User: The target is a Rhodobacterales protein containing a LuxR-like autoinducer-binding domain, paired here with a 64-residue minibinder.

Target: MSTLRETCDSGFALAIHIRLTRPTLLFQTYDPAWSDHYSEHGYMLSDPVVHWGLENTGRVIWDSLADKDPEGVLTAARNFGLHHGWTLALGDRMDKTIAGFTRSDRAHTAEEIDRMTAIMTEIHEMTADFKTWPAAEQDRARRL

Starting binder: SELTPVQRLLKFLGFTEADIDNGGRNAPLKRSFQRWFAGKARALLESGAVTEDQYERMIADLFA

A model of the two together, with the target as the first chain:
Amino acid sequence: MSTLRETCDSGFALAIHIRLTRPTLLFQTYDPAWSDHYSEHGYMLSDPVVHWGLENTGRVIWDSLADKDPEGVLTAARNFGLHHGWTLALGDRMDKTIAGFTRSDRAHTAEEIDRMTAIMTEIHEMTADFKTWPAAEQDRARRL
Amino acid sequence: SELTPVQRLLKFLGFTEADIDNGGRNAPLKRSFQRWFAGKARALLESGAVTEDQYERMIADLFA
Repeated sequence: MSTLRETCDSGFALAIHIRLTRPTLLFQTYDPAWSDHYSEHGYMLSDPVVHWGLENTGRVIWDSLADKDPEGVLTAARNFGLHHGWTLALGDRMDKTIAGFTRSDRAHTAEEIDRMTAIMTEIHEMTADFKTWPAAEQDRARRL
Repeated sequence: SELTPVQRLLKFLGFTEADIDNGGRNAPLKRSFQRWFAGKARALLESGAVTEDQYERMIADLFA
């Protein structure tokens, strides 16, 4: 069974259980060069994928949002090797999990997308009660 | 045998125990969320959707 890291050669970012002011957990594998560039330019404020994920549930292919990208966030991502991206949004408006997935060489297949959706659904469900986990487990998850 | 929650996460993500002590790599993404939600909180204050006390608590929570 392929892991998220194995199937996402240019990386992924998971913001899990976004409640009011912050995600409960963050996991990401993007090249630090892209992450630093993104942060330096304040791209999250205009990122069409983040906006979509906070307001919608389901799947979106990044290229379909190109016309809603005034700051060129997705263009910059492609320049850093994030050539084929899609996003999954799960949960309620008050408790969203948003996950971005990328490959450099090709788009994920429908079968891969279905499998990744199943993985994210499990992660979303198993972390719903994060505050009840043993304290040591909470600390370890925050340090991933 | 039964996996702990973190062990289950490691398997899904493709991470190992070595990744647990790789702290700080999410700092840029965390700062991006802080900036986003600070802007959202400010807009809610300006529109009257939250009080100054609520706004101040939201900001304190963001940067706690």

What is the site like?

Reply: It combines hydrophobic surfaces, including target F27, M44, I123 and L144, with charged residues such as R5, R22 and R140. The binder engages it mainly through helices 1 and 3. All structures and binding changes here are computed, and none is confirmed by measurement. Each design is compared with the baseline, the best so far.

User: Binder L10, in helix 1, touches target L144. Suppose L10E is introduced. What happens to binding?

Reply: Probably little change. E10 keeps that contact and forms a salt bridge with target R140, but binder L9 loses target M126 and W133, perhaps cancelling the gain. The baseline stays.

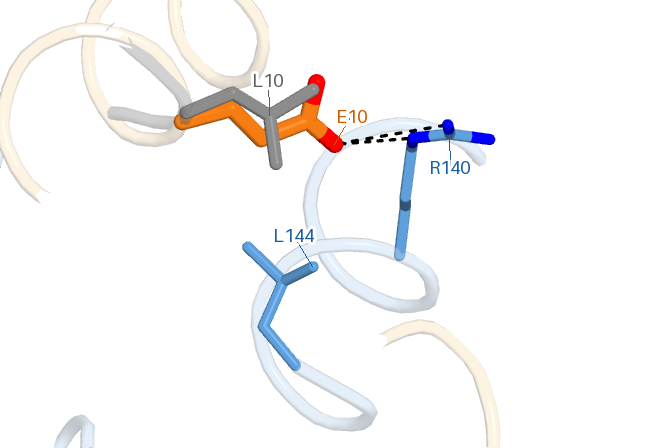
L10E beside target R140 and L144, with the old side chain gray, the new one orange and target residues blue. Dashes in these pictures mark polar contacts in a single prediction; only those that persist from model to model count as bonds in the text.

User: Binder L13, in helix 1, touches target F12 and F27 and hydrogen-bonds to R5's backbone. Binder D61, in helix 4, bonds with target T21 and R22. Does L13Q with D61Y compromise binding?

Reply: Yes, severely, by prediction. No reliable pose emerges, so the new contacts are unknown. Polarity in a hydrophobic patch or losing the R22 salt bridge could each contribute.

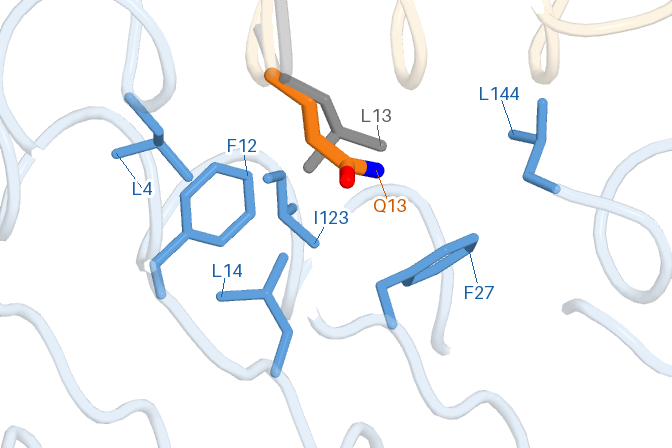
L13Q with target F12, L14 and F27.

User: Good or bad for binding: L13M alone, beside those same aromatic rings?

Reply: Bad, the prediction says. M13 keeps leucine's contacts and adds target L14, but binder L9 loses target M126 and W133, and binder F15 loses target L144. The longer chain may unsettle its neighbours.

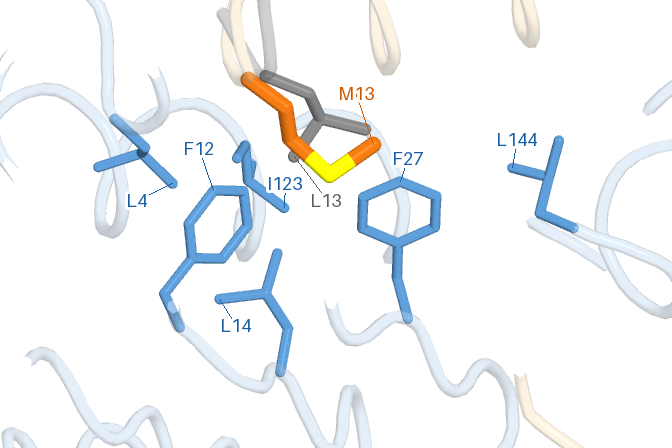
L13M with target F12, L14 and F27.

User: Binder F12, in helix 1, lies against target I119, E122, I123 and M126. Is F12Y an upgrade?

Reply: No, it's a predicted sideways move. The contacts persist, suggesting that the ring does the work and the hydroxyl adds little.

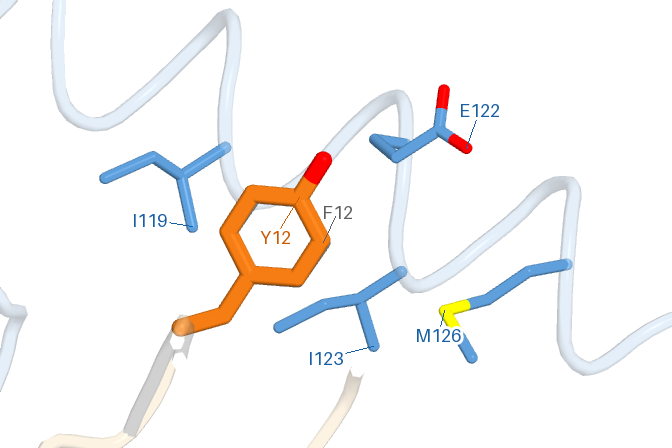
F12Y with target I119, E122, I123 and M126.

User: Binder L29, in helix 3, touches target L26 and Q28. What would L29M do to binding?

Reply: Probably very little. M29 keeps target L26 and trades Q28 for Y30, apparently an even exchange.

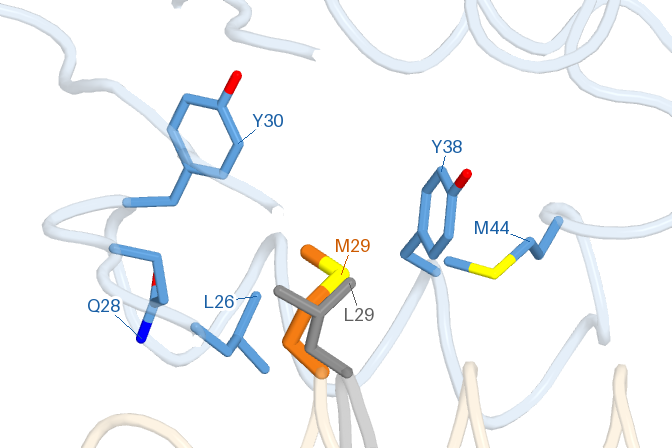
L29M with target L26, Q28 and Y30.

User: In helix 3, binder W36 touches target M44, L45, V50 and L54, while binder G39 has no lasting contact. Does W36K with G39V compromise binding?

Reply: No, it's a predicted improvement, and both enter the baseline. K36 gives up target L54, keeps the others and hydrogen-bonds to M44's backbone, while V39 reaches target L45. The new bond, the added packing or a steadier helix without glycine may help, but neither replacement can be credited alone.

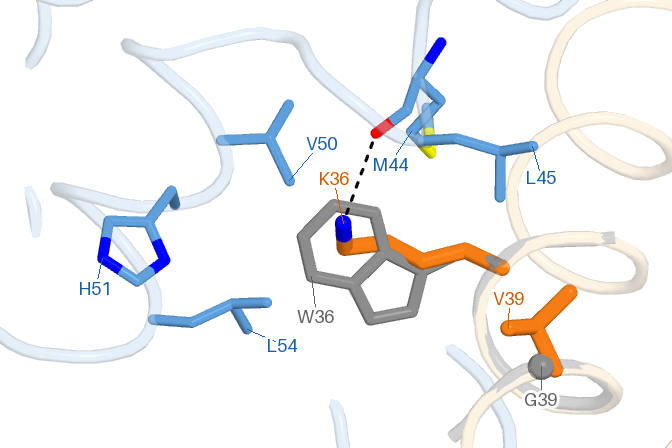
W36K and G39V with target M44, L45, V50 and L54.

User: Binder N22, in a loop, just grazes target R143. Good or bad for binding: N22W?

Reply: Neither, as modelled. W22 rests against that arginine, but covering a flexible charged side chain may be worth little.

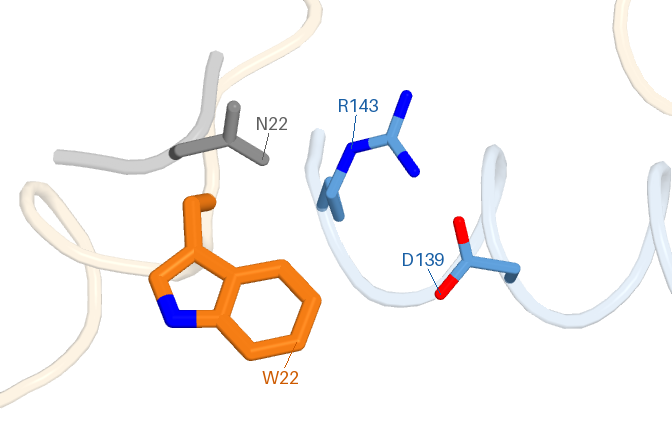
N22W with target D139 and R143.

User: Binder L10 touches target L144, and binder F37, in helix 3, touches target I18 and T21. Is L10V with F37D an upgrade?

Reply: No, it's a predicted downgrade. V10 retains target L144. D37 hydrogen-bonds to target T21 and R22 but leaves I18, and binder L62 loses target T21. Polar bonds may not repay the lost hydrophobic packing, though either replacement could be responsible.

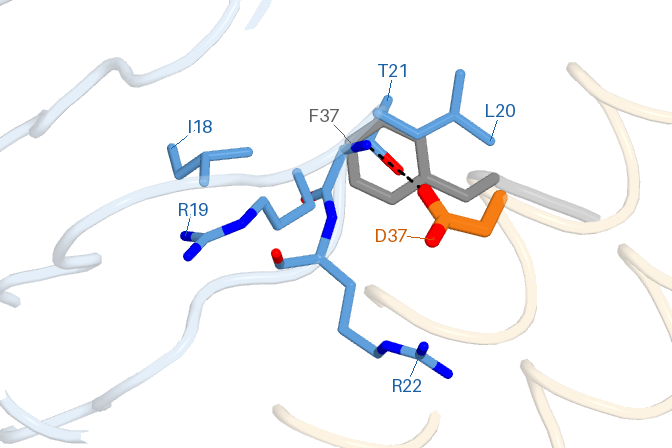
F37D with target I18, L20, T21 and R22.

User: Binder L62, in helix 4, touches target T21. Suppose L62I is introduced. What happens?

Reply: Binding is expected to improve, so L62I joins the baseline. I62 still touches target T21, binder D61 now nestles against it too, and binder F37 and M58 reach target L20. Although binder A64 loses a hydrogen bond to target R22, isoleucine's branching may seat the binder better on this loop.

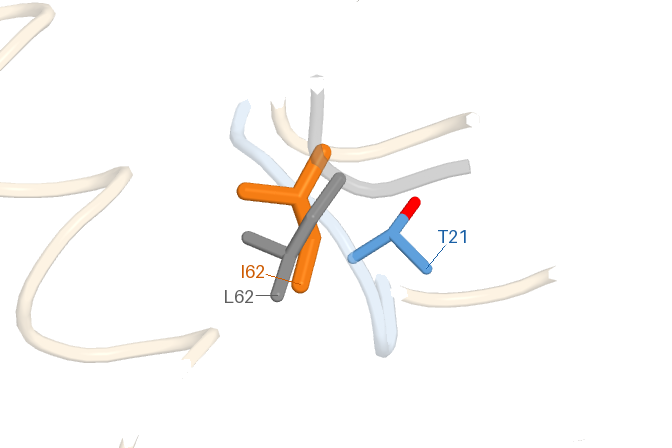
L62I with target T21.

User: Binder K36 touches target M44, L45 and V50 and bonds to M44's backbone. Does K36F compromise binding?

Reply: No, it's predicted to match the baseline, which keeps K36. F36 loses the hydrogen bond but reaches target L54, so extra packing plausibly compensates.

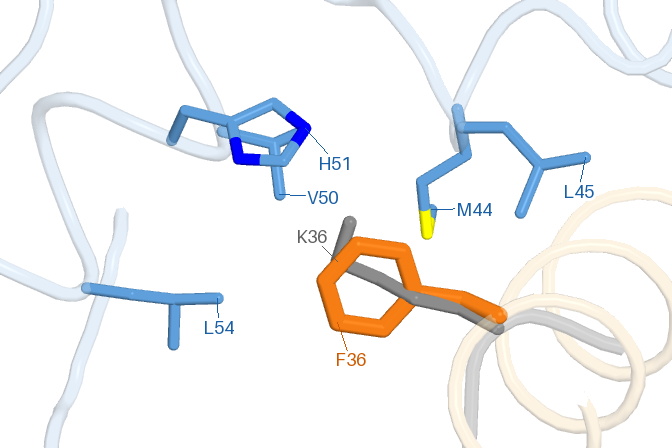
K36F with target M44, L45, V50 and L54.

User: Binder V6, in helix 1, touches target E137, R140 and A141. Binder R25, in helix 3, sits near target R5 and bonds through its backbone to target Q28. Good or bad: V6G with R25E?

Reply: Very bad for predicted binding. G6 keeps only a backbone bond to target E137, and E25 has no stable partner, although it removes a like-charge pairing. Binder D21 also loses its salt bridge to target R143. Glycine may cost packing and helix stability, but the two effects aren't separated.

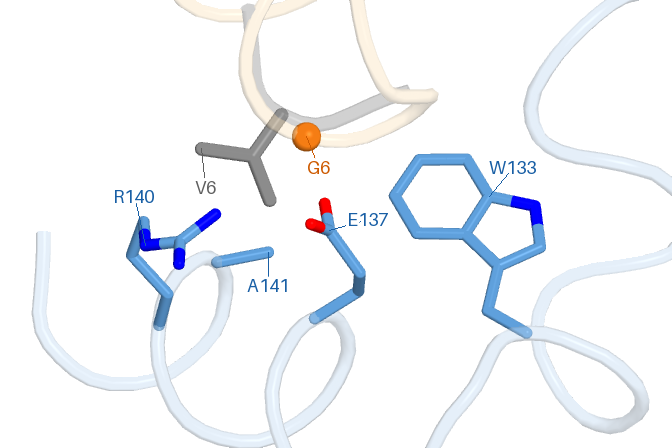
V6G with target E137, R140 and A141.

User: Binder F15, in a loop, touches target R5, F12, T29 and L144. Is F15W an upgrade?

Reply: No, it's a computed downgrade. W15 loses target R5 while keeping the rest, so the larger ring may fit less well.

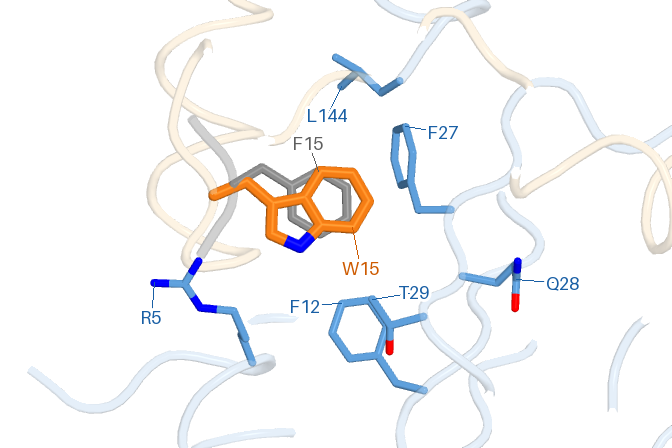
F15W with target R5, F12, T29 and L144.

User: Binder L9, in helix 1, sits among target F27, I123, M126, W133 and L144. What would happen with L9F?

Reply: Binding is expected to weaken sharply. F9 gains target I16 but loses F27 and W133. Binder R8 loses its salt bridge to target E122, and binder F12 its backbone bond to target L4. The bulky ring probably displaces the helix.

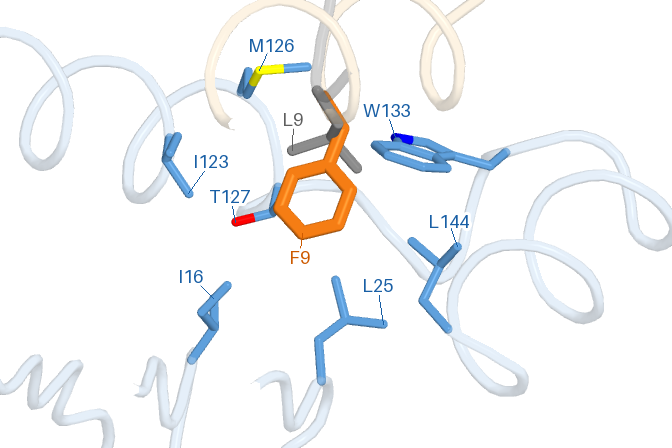
L9F with target I16, I123, M126 and W133.

User: Binder N26, in helix 3, hydrogen-bonds to the backbones of target L26 and L144. Does N26S compromise binding?

Reply: Yes, the predicted loss is large. S26 bonds only to target L26, and binder R35 and K36 lose contacts further along the helix. Serine seems too short to bridge both target segments.

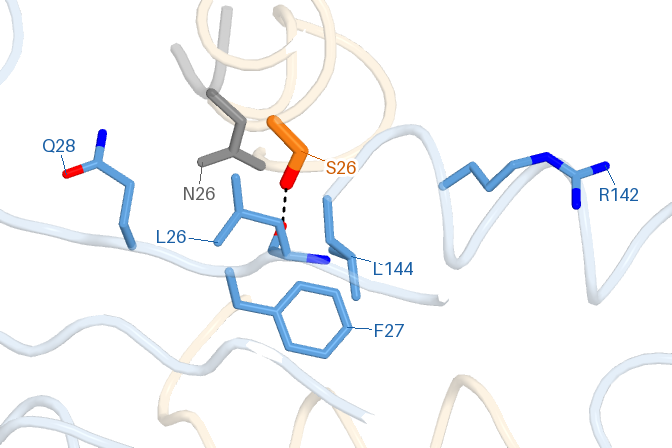
N26S with target L26, Q28 and L144.

User: Binder I20, in helix 2, touches target R140, R143 and L144. Binder F37 now touches target I18, L20, T21 and R22. Good or bad: I20M with F37I?

Reply: Very bad, by prediction. M20 loses target R143, I37 retains only target T21, and binder D61 loses its salt bridge to target R22. Isoleucine may cover the loop poorly, though I20M could share the blame.

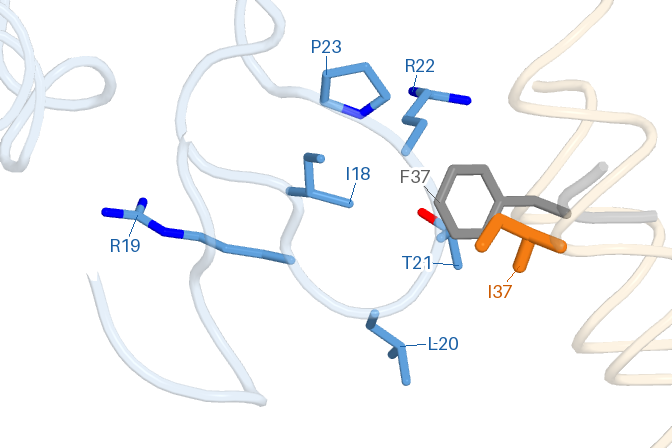
F37I with target I18, L20, T21 and R22.

User: Binder S32, in helix 3, touches target M44. Is S32D an upgrade?

Reply: No, it's modelled as a sideways move. D32 adds contact with target Y38 and a hydrogen bond to S39. Binder P28 and F37 lose target S35 and L20 respectively, possibly offsetting that.

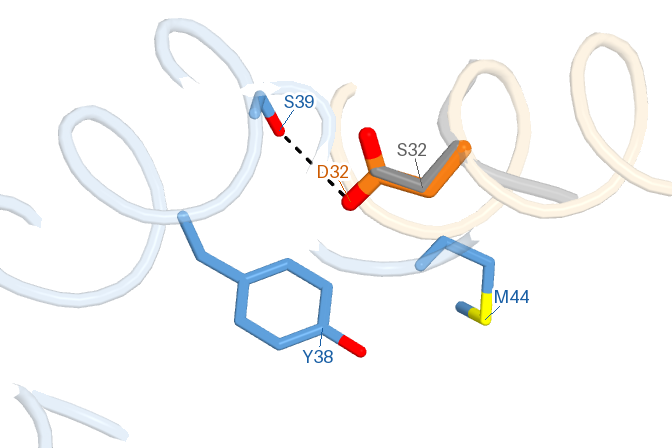
S32D with target Y38, S39 and M44.

User: Binder V6 meets target E137, R140 and A141, and binder F12 meets the target helix around I123. Suppose V6T and F12Y come together. What happens?

Reply: Probably little change in binding. T6 adds hydrogen bonds to target E137 while still touching R140 and A141, and Y12 preserves the ring's contacts. Threonine's valine-like shape may explain the tolerance.

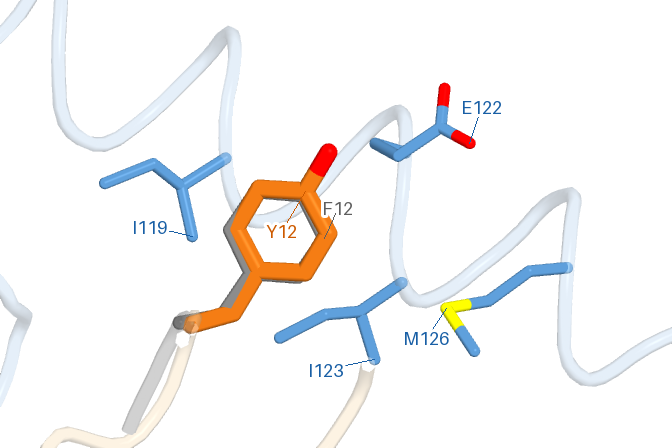
F12Y, in the design with V6T, beside target I119, E122, I123 and M126.

User: With binder F12 on that helix and binder K36 against target M44, L45 and V50, does F12Y with K36F compromise binding?

Reply: No, predicted binding matches the baseline. Y12 keeps its contacts, and F36 again exchanges a hydrogen bond for contact with target L54. They appear as neutral together as apart.

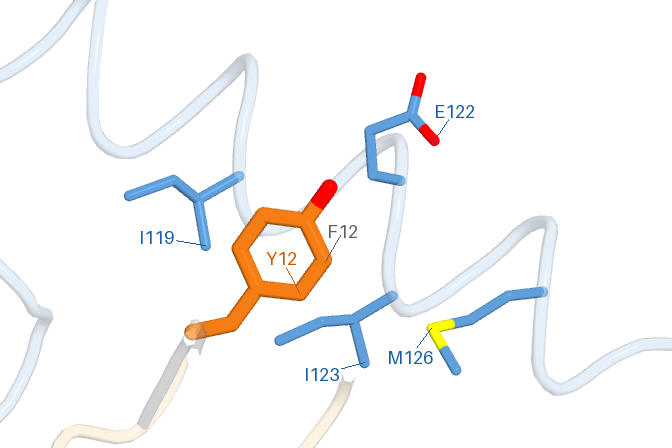
F12Y, in the design with K36F, beside target I119, E122, I123 and M126.

User: Binder F33, in helix 3, touches target A15, I18, P23, L26 and M44. Good or bad: F33N?

Reply: Very bad, as computed. N33 makes no lasting contact and the binder shifts. Binder K40 finds target H41 and E71, but binder R25 and N26 lose their bonds to target Q28 and L144 respectively. A small polar amide probably cannot replace this hydrophobic anchor.

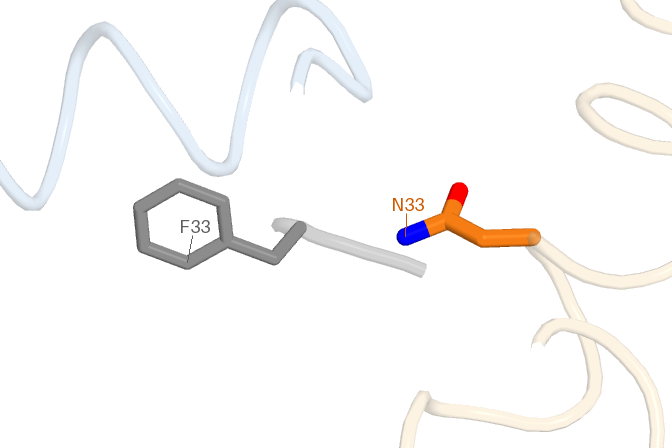
F33N, with the old binder laid onto the new pose and no target residues drawn.

User: Which design is best overall?

Reply: The one carrying W36K, G39V and L62I. It is predicted to bind far better than the starting binder, with a confidently modelled interface.

Final binder: SELTPVQRLLKFLGFTEADIDNGGRNAPLKRSFQRKFAVKARALLESGAVTEDQYERMIADIFA

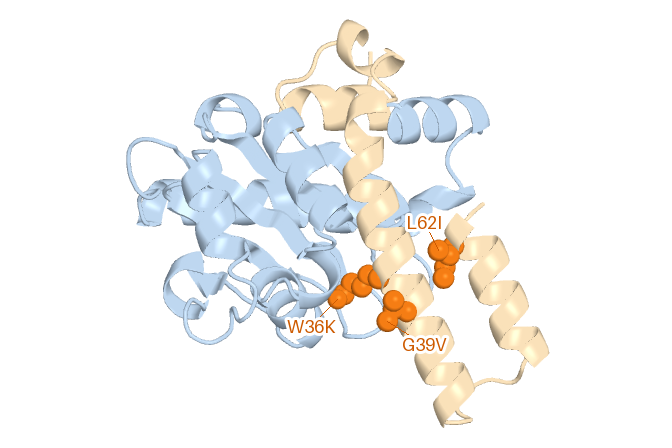
The final complex, with the target pale blue, the binder pale orange and the W36K, G39V and L62I side chains as orange spheres.

User: What does this target want from a binder?

Reply: The predictions favor closely fitted hydrophobic side chains: leucine at binder positions 9 and 13, and phenylalanine at 15 and 33. Binder N26 supplies an amide that bridges two stretches of target backbone. They also favor K36 together with V39 near target L45, and I62 against target T21. Keeping binder I20, R25, F37 and D61 looks prudent, though that evidence comes from paired replacements.

There is latitude at binder position 12 for phenylalanine or tyrosine, at 36 for lysine or phenylalanine, and at 6 for valine or threonine. New contacts at 10, 22, 29 and 32 bring no predicted gain. The predictions argue against larger side chains at 9 and 15, methionine at 13, a shorter one at 26, a small polar one at 33 and, less certainly, glycine at 6.